Substitutions in a helical minibinder against a CENP-V/GFA domain

The binder covers a strand surface of a CENP-V/GFA domain-containing protein from Alphaproteobacteria, along with neighboring loops and a short helix near the C-terminus. This surface has a hydrophobic center and a polar, often charged rim. Every structure and binding outcome described here is computed, and none is measured.

Target sequence: MNRKKRGGEVATYSGSCHCGAVNFEVNAELTKGVVCDCTICKRKGAVMVLIDKEQLTITSGTEQLSSYQFNTNIANHFFCRTCGIYTHHKRRRDDGFGVNTGCLDNFSVTDFDEVIKFKGSELSVVED

Starting binder sequence: GLRRMRRYVRALERMLAGVERGDPDAMLEFEFQADNIEDSIGQAQRRHERAVRTGSASAESARLMARALVRAERLFDLIEEAVARQ

Backbone model:
Amino acid sequence: MNRKKRGGEVATYSGSCHCGAVNFEVNAELTKGVVCDCTICKRKGAVMVLIDKEQLTITSGTEQLSSYQFNTNIANHFFCRTCGIYTHHKRRRDDGFGVNTGCLDNFSVTDFDEVIKFKGSELSVVED
Amino acid sequence: GLRRMRRYVRALERMLAGVERGDPDAMLEFEFQADNIEDSIGQAQRRHERAVRTGSASAESARLMARALVRAERLFDLIEEAVARQ
Repeated sequence: MNRKKRGGEVATYSGSCHCGAVNFEVNAELTKGVVCDCTICKRKGAVMVLIDKEQLTITSGTEQLSSYQFNTNIANHFFCRTCGIYTHHKRRRDDGFGVNTGCLDNFSVTDFDEVIKFKGSELSVVED
Repeated sequence: GLRRMRRYVRALERMLAGVERGDPDAMLEFEFQADNIEDSIGQAQRRHERAVRTGSASAESARLMARALVRAERLFDLIEEAVARQ
């Protein structure tokens, strides 16, 4: 299979919360990051990457994750219960993930080819 | 309120236009936002139903909100379909 050439090759990245209780791996091409100004996104302050469900593996500490949801009874936002670091969210539609790239080892936001800003505040029926 | 809901509908219309043009940023935004969009429409529907049931919305305000909600639901479906065609 012909890989994407410049700066966008699939790699395996390790990651964790701050205290080390939750550890995971991302196997993906990390070329575009996302930031959003919706109410939860502005509070978490993370540059996110979107990946497919097979591309995230929790390697330890699954039981140390807590979840948060605010519109349904299905949990879709995860953070470490010990140190509070937001690690990822699960998308209902395709079971894929958004991952907080600040949790990745050996990765900097400057490694992205592009960080795209979304105006999520325009897509909310509640005032921010 | 109704003003914010109308802005919301216009934002969905812009997203649909971007997806129909094959703009990869619009498609990525839908991927990121789809759950939030669906949840927001549902939340607005529940608030609307409550306002009608409790009599806290005028008949005209309720009618205009209902029309905007139907449009928003239709727009969500259209965006989803357009993304699938890409």

Binder helix 2 supplies most contacts, setting L28 and F32 against a patch that includes target V34, C36, L50 and F118. Helix 1 follows target S121 to E127, and helix 3 reaches target R93. Substitutions always refer to the binder, and each variant is built on and compared with the best design so far.

1. With D25N and E31Q, predicted affinity increases. In helix 2, D25 pairs with target K32 but lies near E114, whereas N25 hydrogen-bonds to both. E31 pairs with target R91 but lies near D52 and D94, whereas Q31 rests against R91 and L50. Neutral amides probably suit these mixed-charge sites by relieving repulsion, although their separate contributions are unknown. Both are carried forward.

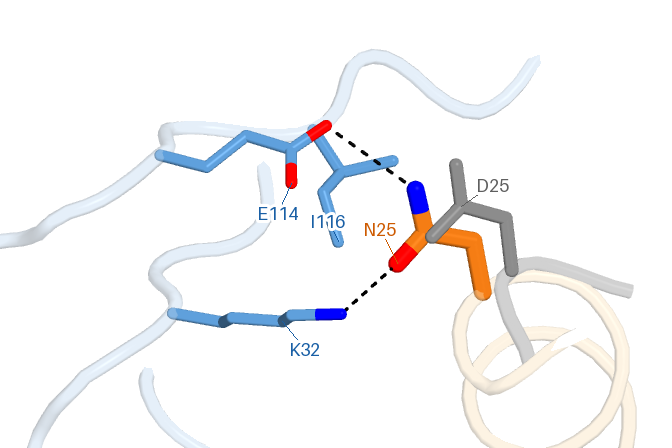
D25N beside target K32, E114 and I116, with the old side chain gray, the new one orange and target residues blue. Dashes in these pictures mark polar contacts in a single prediction; some don't hold up in repeat predictions, and the text doesn't count them.

2. The combination of R4F, E29D, N36Y and D39E is computed to be unfavorable. F4 cannot make the arginine's hydrogen bonds to the backbone of target S124 and V126, and the longer E39 loses those to the target N71–N73 loop. D29 still meets target F118, and Y36 adds target F70. The lost polar contacts may outweigh that gain, and the variant is dropped.

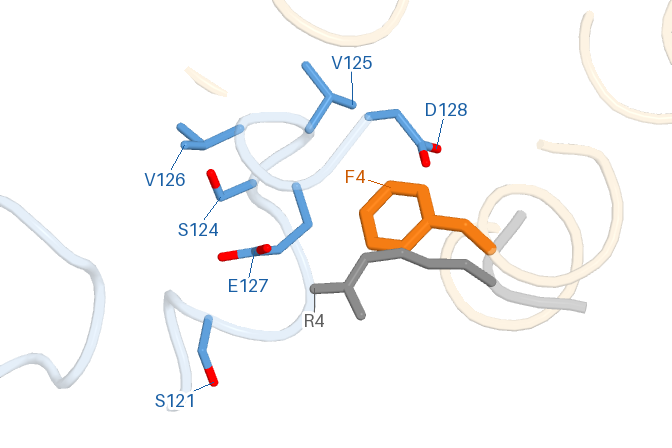
R4F with target S121 and S124 to D128.

3. N25R with I37L leaves predicted affinity about the same. R25 forms a salt bridge with target E114 but gives up the hydrogen bond to K32, apparently an even exchange. L37 touches target L123 just as isoleucine does. Neither is retained.

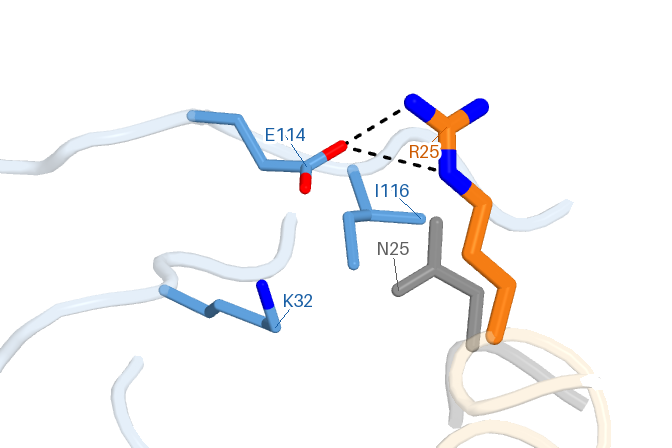
N25R with target K32, E114 and I116.

4. R14F, E29M, D39L and R47W make the modelled interaction much weaker. F14 loses the salt bridge to target E122, and L39 has no polar group to bond with the target N71–N73 loop. M29 stays against target F118, and W47 contacts target V126. Removing these polar anchors is the likeliest cost, and the set is discarded.

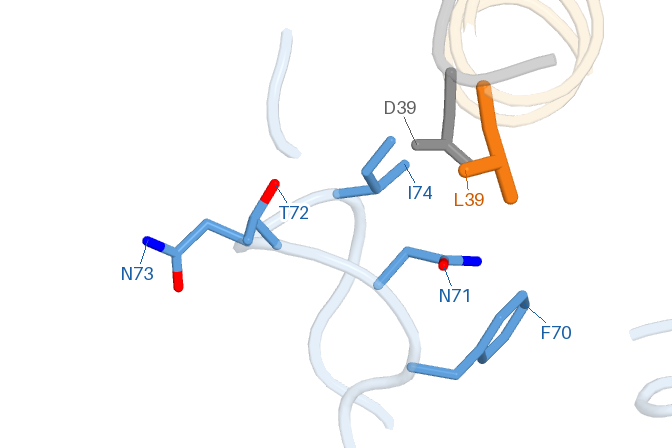
D39L with target F70 to I74.

5. Predicted affinity decreases sharply with F32Y, A34K and D35E. Y32 touches the same hydrophobic patch as phenylalanine, K34 gains a salt bridge to target D94, and E35 keeps its hydrogen bonds to the backbone of target R92 and R93. The contacts do not explain the decline, and none of the substitutions is kept.

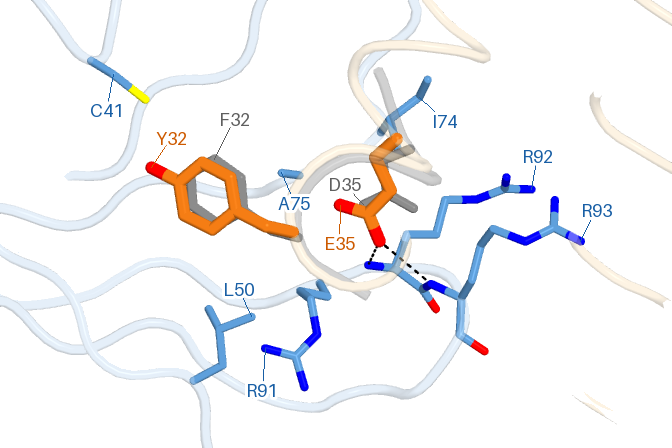
F32Y and D35E with target C41, L50, I74 and R91 to R93.

6. N25H, F32W and D35T are together computed to be strongly unfavorable. H25 loses the hydrogen bonds to target K32 and E114, and T35 loses those to the target R92–R93 backbone. The larger W32 reaches target M48 and H89 but leaves C41. Both the missing bonds and the altered central fit could contribute, and the variant is set aside.

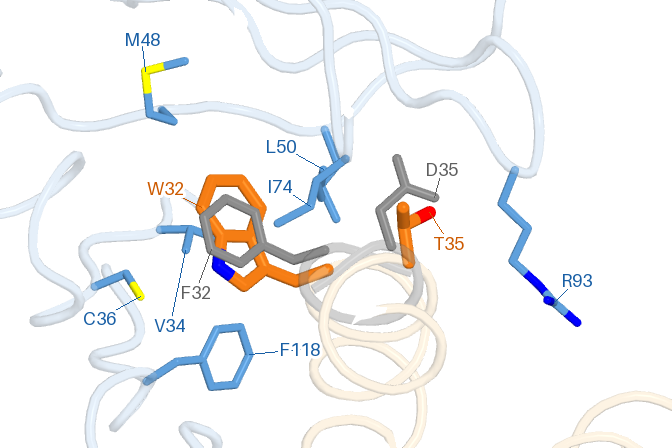
F32W and D35T with target V34, C36, M48, L50, I74, R93 and F118.

7. With L12F, L28W, E29M and I37L, the modelled interaction gets far weaker. No reliable bound arrangement emerges, so new contacts cannot be read. L28 normally fits among target K32, V34, L50 and F118, where tryptophan may be too bulky, but this is conjecture. The best design so far stands.

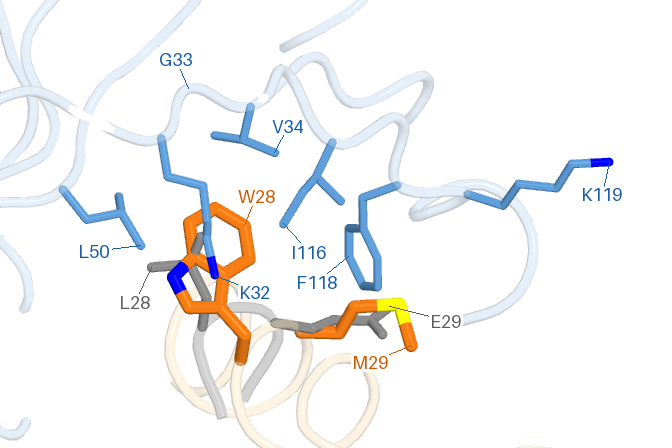
L28W and E29M with target K32, V34, L50, I116 and F118.

8. N25Y paired with E80R decreases predicted affinity. Y25 stays against target I116 but no longer hydrogen-bonds to K32 or E114. In helix 3, R80 replaces a salt bridge to target R93 with a close approach of positive charges. Either change could be costly, and neither is adopted.

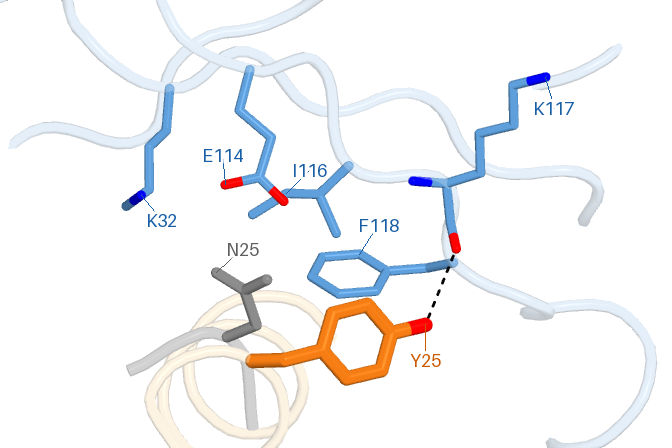
N25Y with target K32, E114 and I116 to F118.

9. The modelled interaction is essentially unchanged by A44S and R46K. S44 only grazes target V125, which alanine contacts more fully, and K46 loses an already marginal contact with target T72. These helix 2 positions seem to tolerate conservative changes, and the original residues remain.

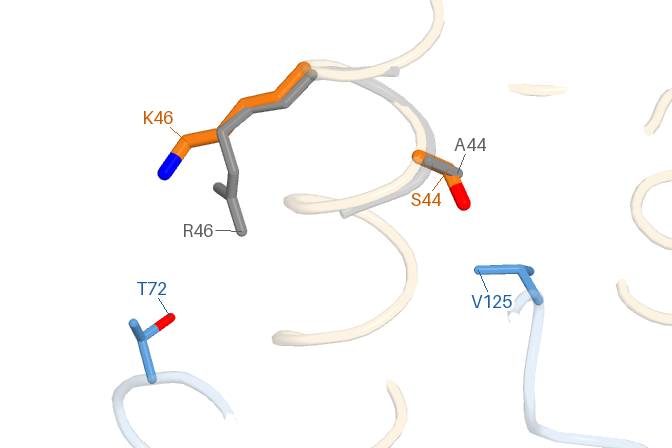
A44S and R46K with target T72 and V125.

10. A11R, E29M, Q33F and E38D are computed to be unfavorable as a group. R11 hydrogen-bonds to the backbone of target E122, F33 extends from target L123 to C36, F118 and G120, and M29 and D38 keep their partners. However, binder R14 loses its salt bridge to E122, and binder R4 and N25 lose hydrogen bonds. The new contacts may come at the expense of established ones, and the variant is dropped.

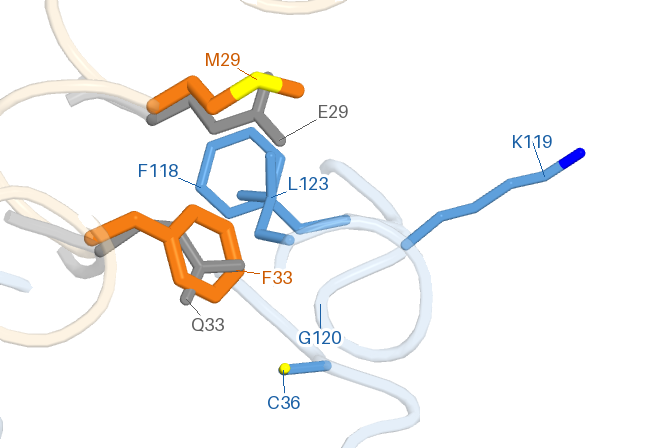
Q33F and E29M with target C36, F118, G120 and L123.

11. Introducing L12W, A34Y and N36W makes the modelled interaction weaker. W12 remains peripheral, while W36 moves from target I74 to F70, G120 and S124. Y34 lies against target R93, which loses its contacts with binder E38 and F76, suggesting that the ring displaces useful partners. These substitutions are not kept.

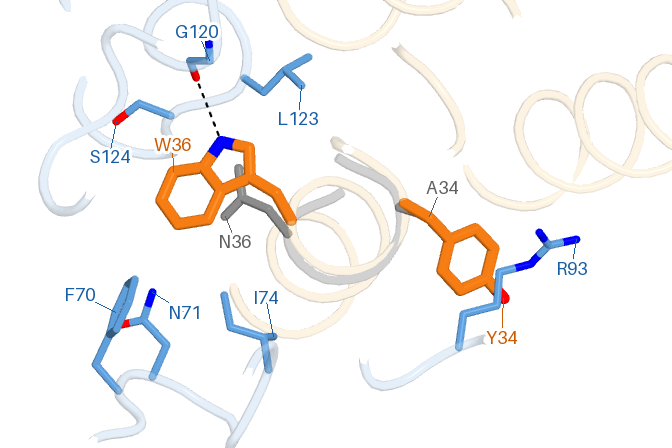
N36W and A34Y with target F70, I74, R93, G120 and S124.

12. For R4E, L12M and R47W, predicted affinity increases. E4 gives up the backbone hydrogen bonds to target S124 and V126, and M12 hardly reaches target L123. W47, however, lies along target V125 to E127 and hydrogen-bonds to E127, while binder R7 gains contact with target E122. These gains may compensate, though no single substitution can be credited. All three are carried forward.

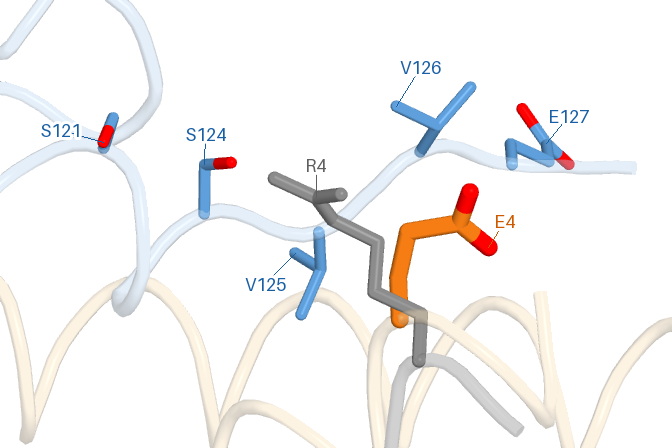
R4E with target S121 and S124 to E127.

13. Y8F, M12L, F32Y and W47R make the modelled interaction stronger. F8 keeps target L123 and V125, L12 remains marginal, and Y32 touches target V34 in place of M48. R47 retains only target V126, so the tryptophan's wider contacts appear dispensable. The source of the gain is unclear, but tyrosine evidently can fit at position 32, which casts suspicion on A34K or D35E in variant 5. This becomes the best design so far.

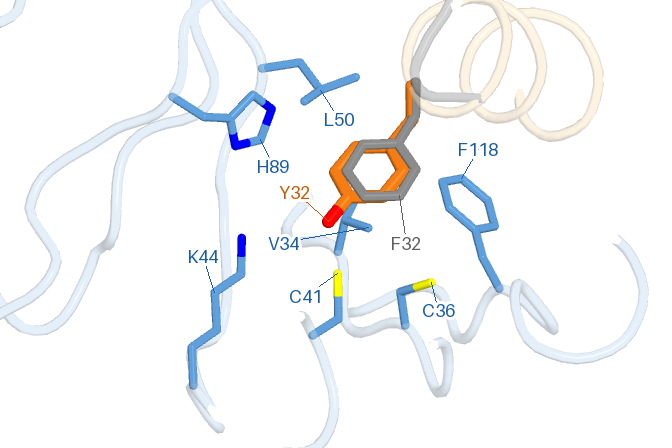
F32Y with target V34, C36, C41, L50 and F118.

14. Predicted affinity decreases with Y32W and Q33F. W32 again trades target C41 for M48 and H89, and F33 again spreads to target C36, F118 and G120. Adjacent large rings may crowd this patch despite touching more of it. Y32 and Q33 stay.

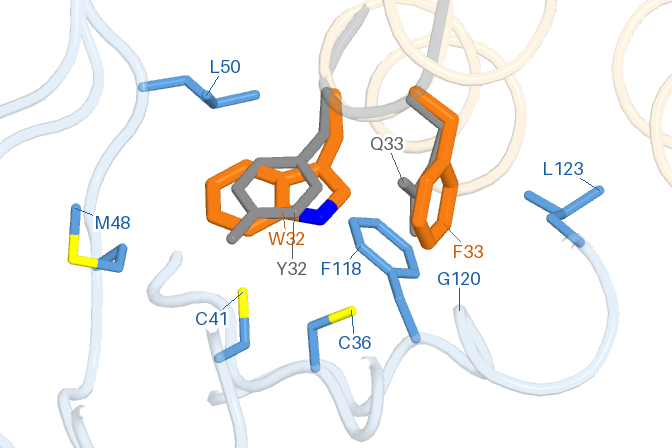
Y32W and Q33F with target C36, C41, M48, L50, F118, G120 and L123.

15. P24L, D35S, D39A and S40L are computed to be highly unfavorable. L24 makes no lasting contact. S35 still bonds to the backbone of target R93 but not R92, A39 loses the bonds to target N71 and T72, and L40 loses the bond to the target L123 backbone. Stripping hydrogen bonds along helix 2 probably explains the result, and the set is discarded.

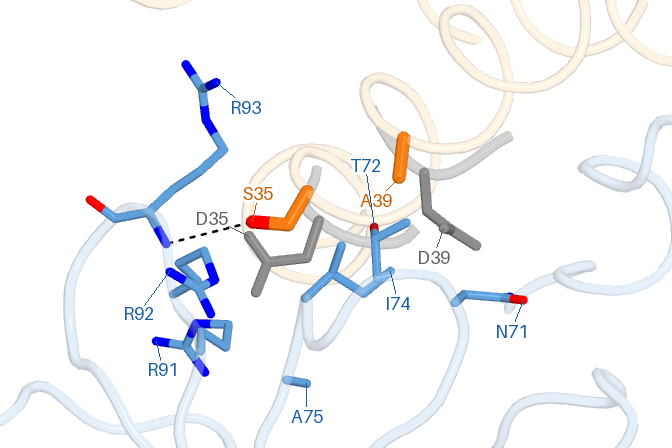
D35S and D39A with target N71, T72, I74 and R91 to R93.

16. With Q31N and D39S, the modelled interaction gets weaker. N31 keeps target L50 and hydrogen-bonds to R91, but S39 retains only a bond to the target T72 backbone, losing N71 and I74. Serine probably cannot replace the carboxylate's network, although Q31N may also contribute. Neither is retained.

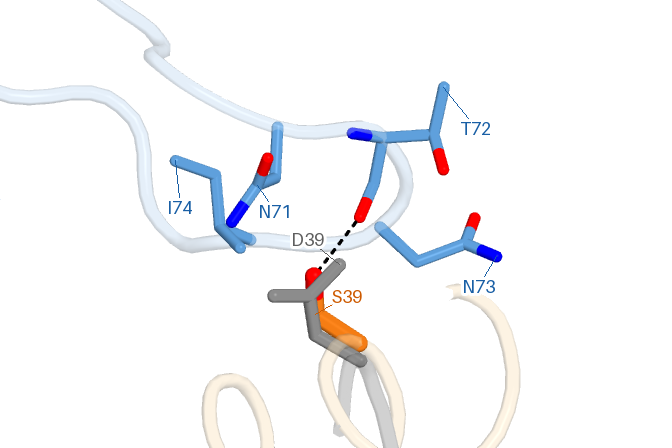
D39S with target N71 to I74.

Variant 13 is the best design overall. It carries R4E, Y8F, D25N, E31Q and F32Y, and has a confidently modelled interface and much higher predicted affinity than the starting binder.

Final binder sequence: GLREMRRFVRALERMLAGVERGDPNAMLEFQYQADNIEDSIGQAQRRHERAVRTGSASAESARLMARALVRAERLFDLIEEAVARQ

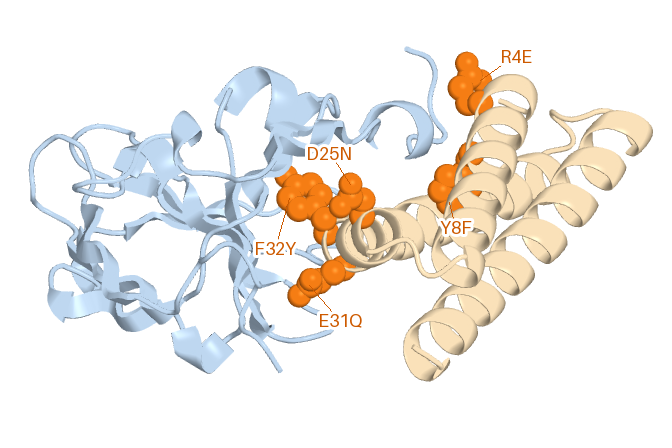
The final complex, with the target pale blue, the binder pale orange and side chains that differ from the start as orange spheres.

The predictions favor a moderately sized hydrophobic center: binder L28 and tyrosine or phenylalanine at 32 against target V34, C36, C41, L50 and F118, with F8 and I37 covering target L123. At the mixed-charge rim, they favor neutral amides at binder 25 and 31, although arginine appears tolerated at 25.

Around this center, the favored designs keep short carboxylates at binder 35 and 39, bonded to the target R92–R93 backbone and N71–T72 respectively. Every variant replacing either aspartate has lower predicted affinity, though always alongside other substitutions. These designs also keep binder S40 bonded to the target L123 backbone, binder R14 paired with target E122, and binder E38 and E80 paired with target R93. The predictions argue against tryptophan at 28 or 32, phenylalanine at 33, positive or bulky side chains crowding target R93, and exchanging the hydrogen bonds of helix 2 for extra hydrophobic contact.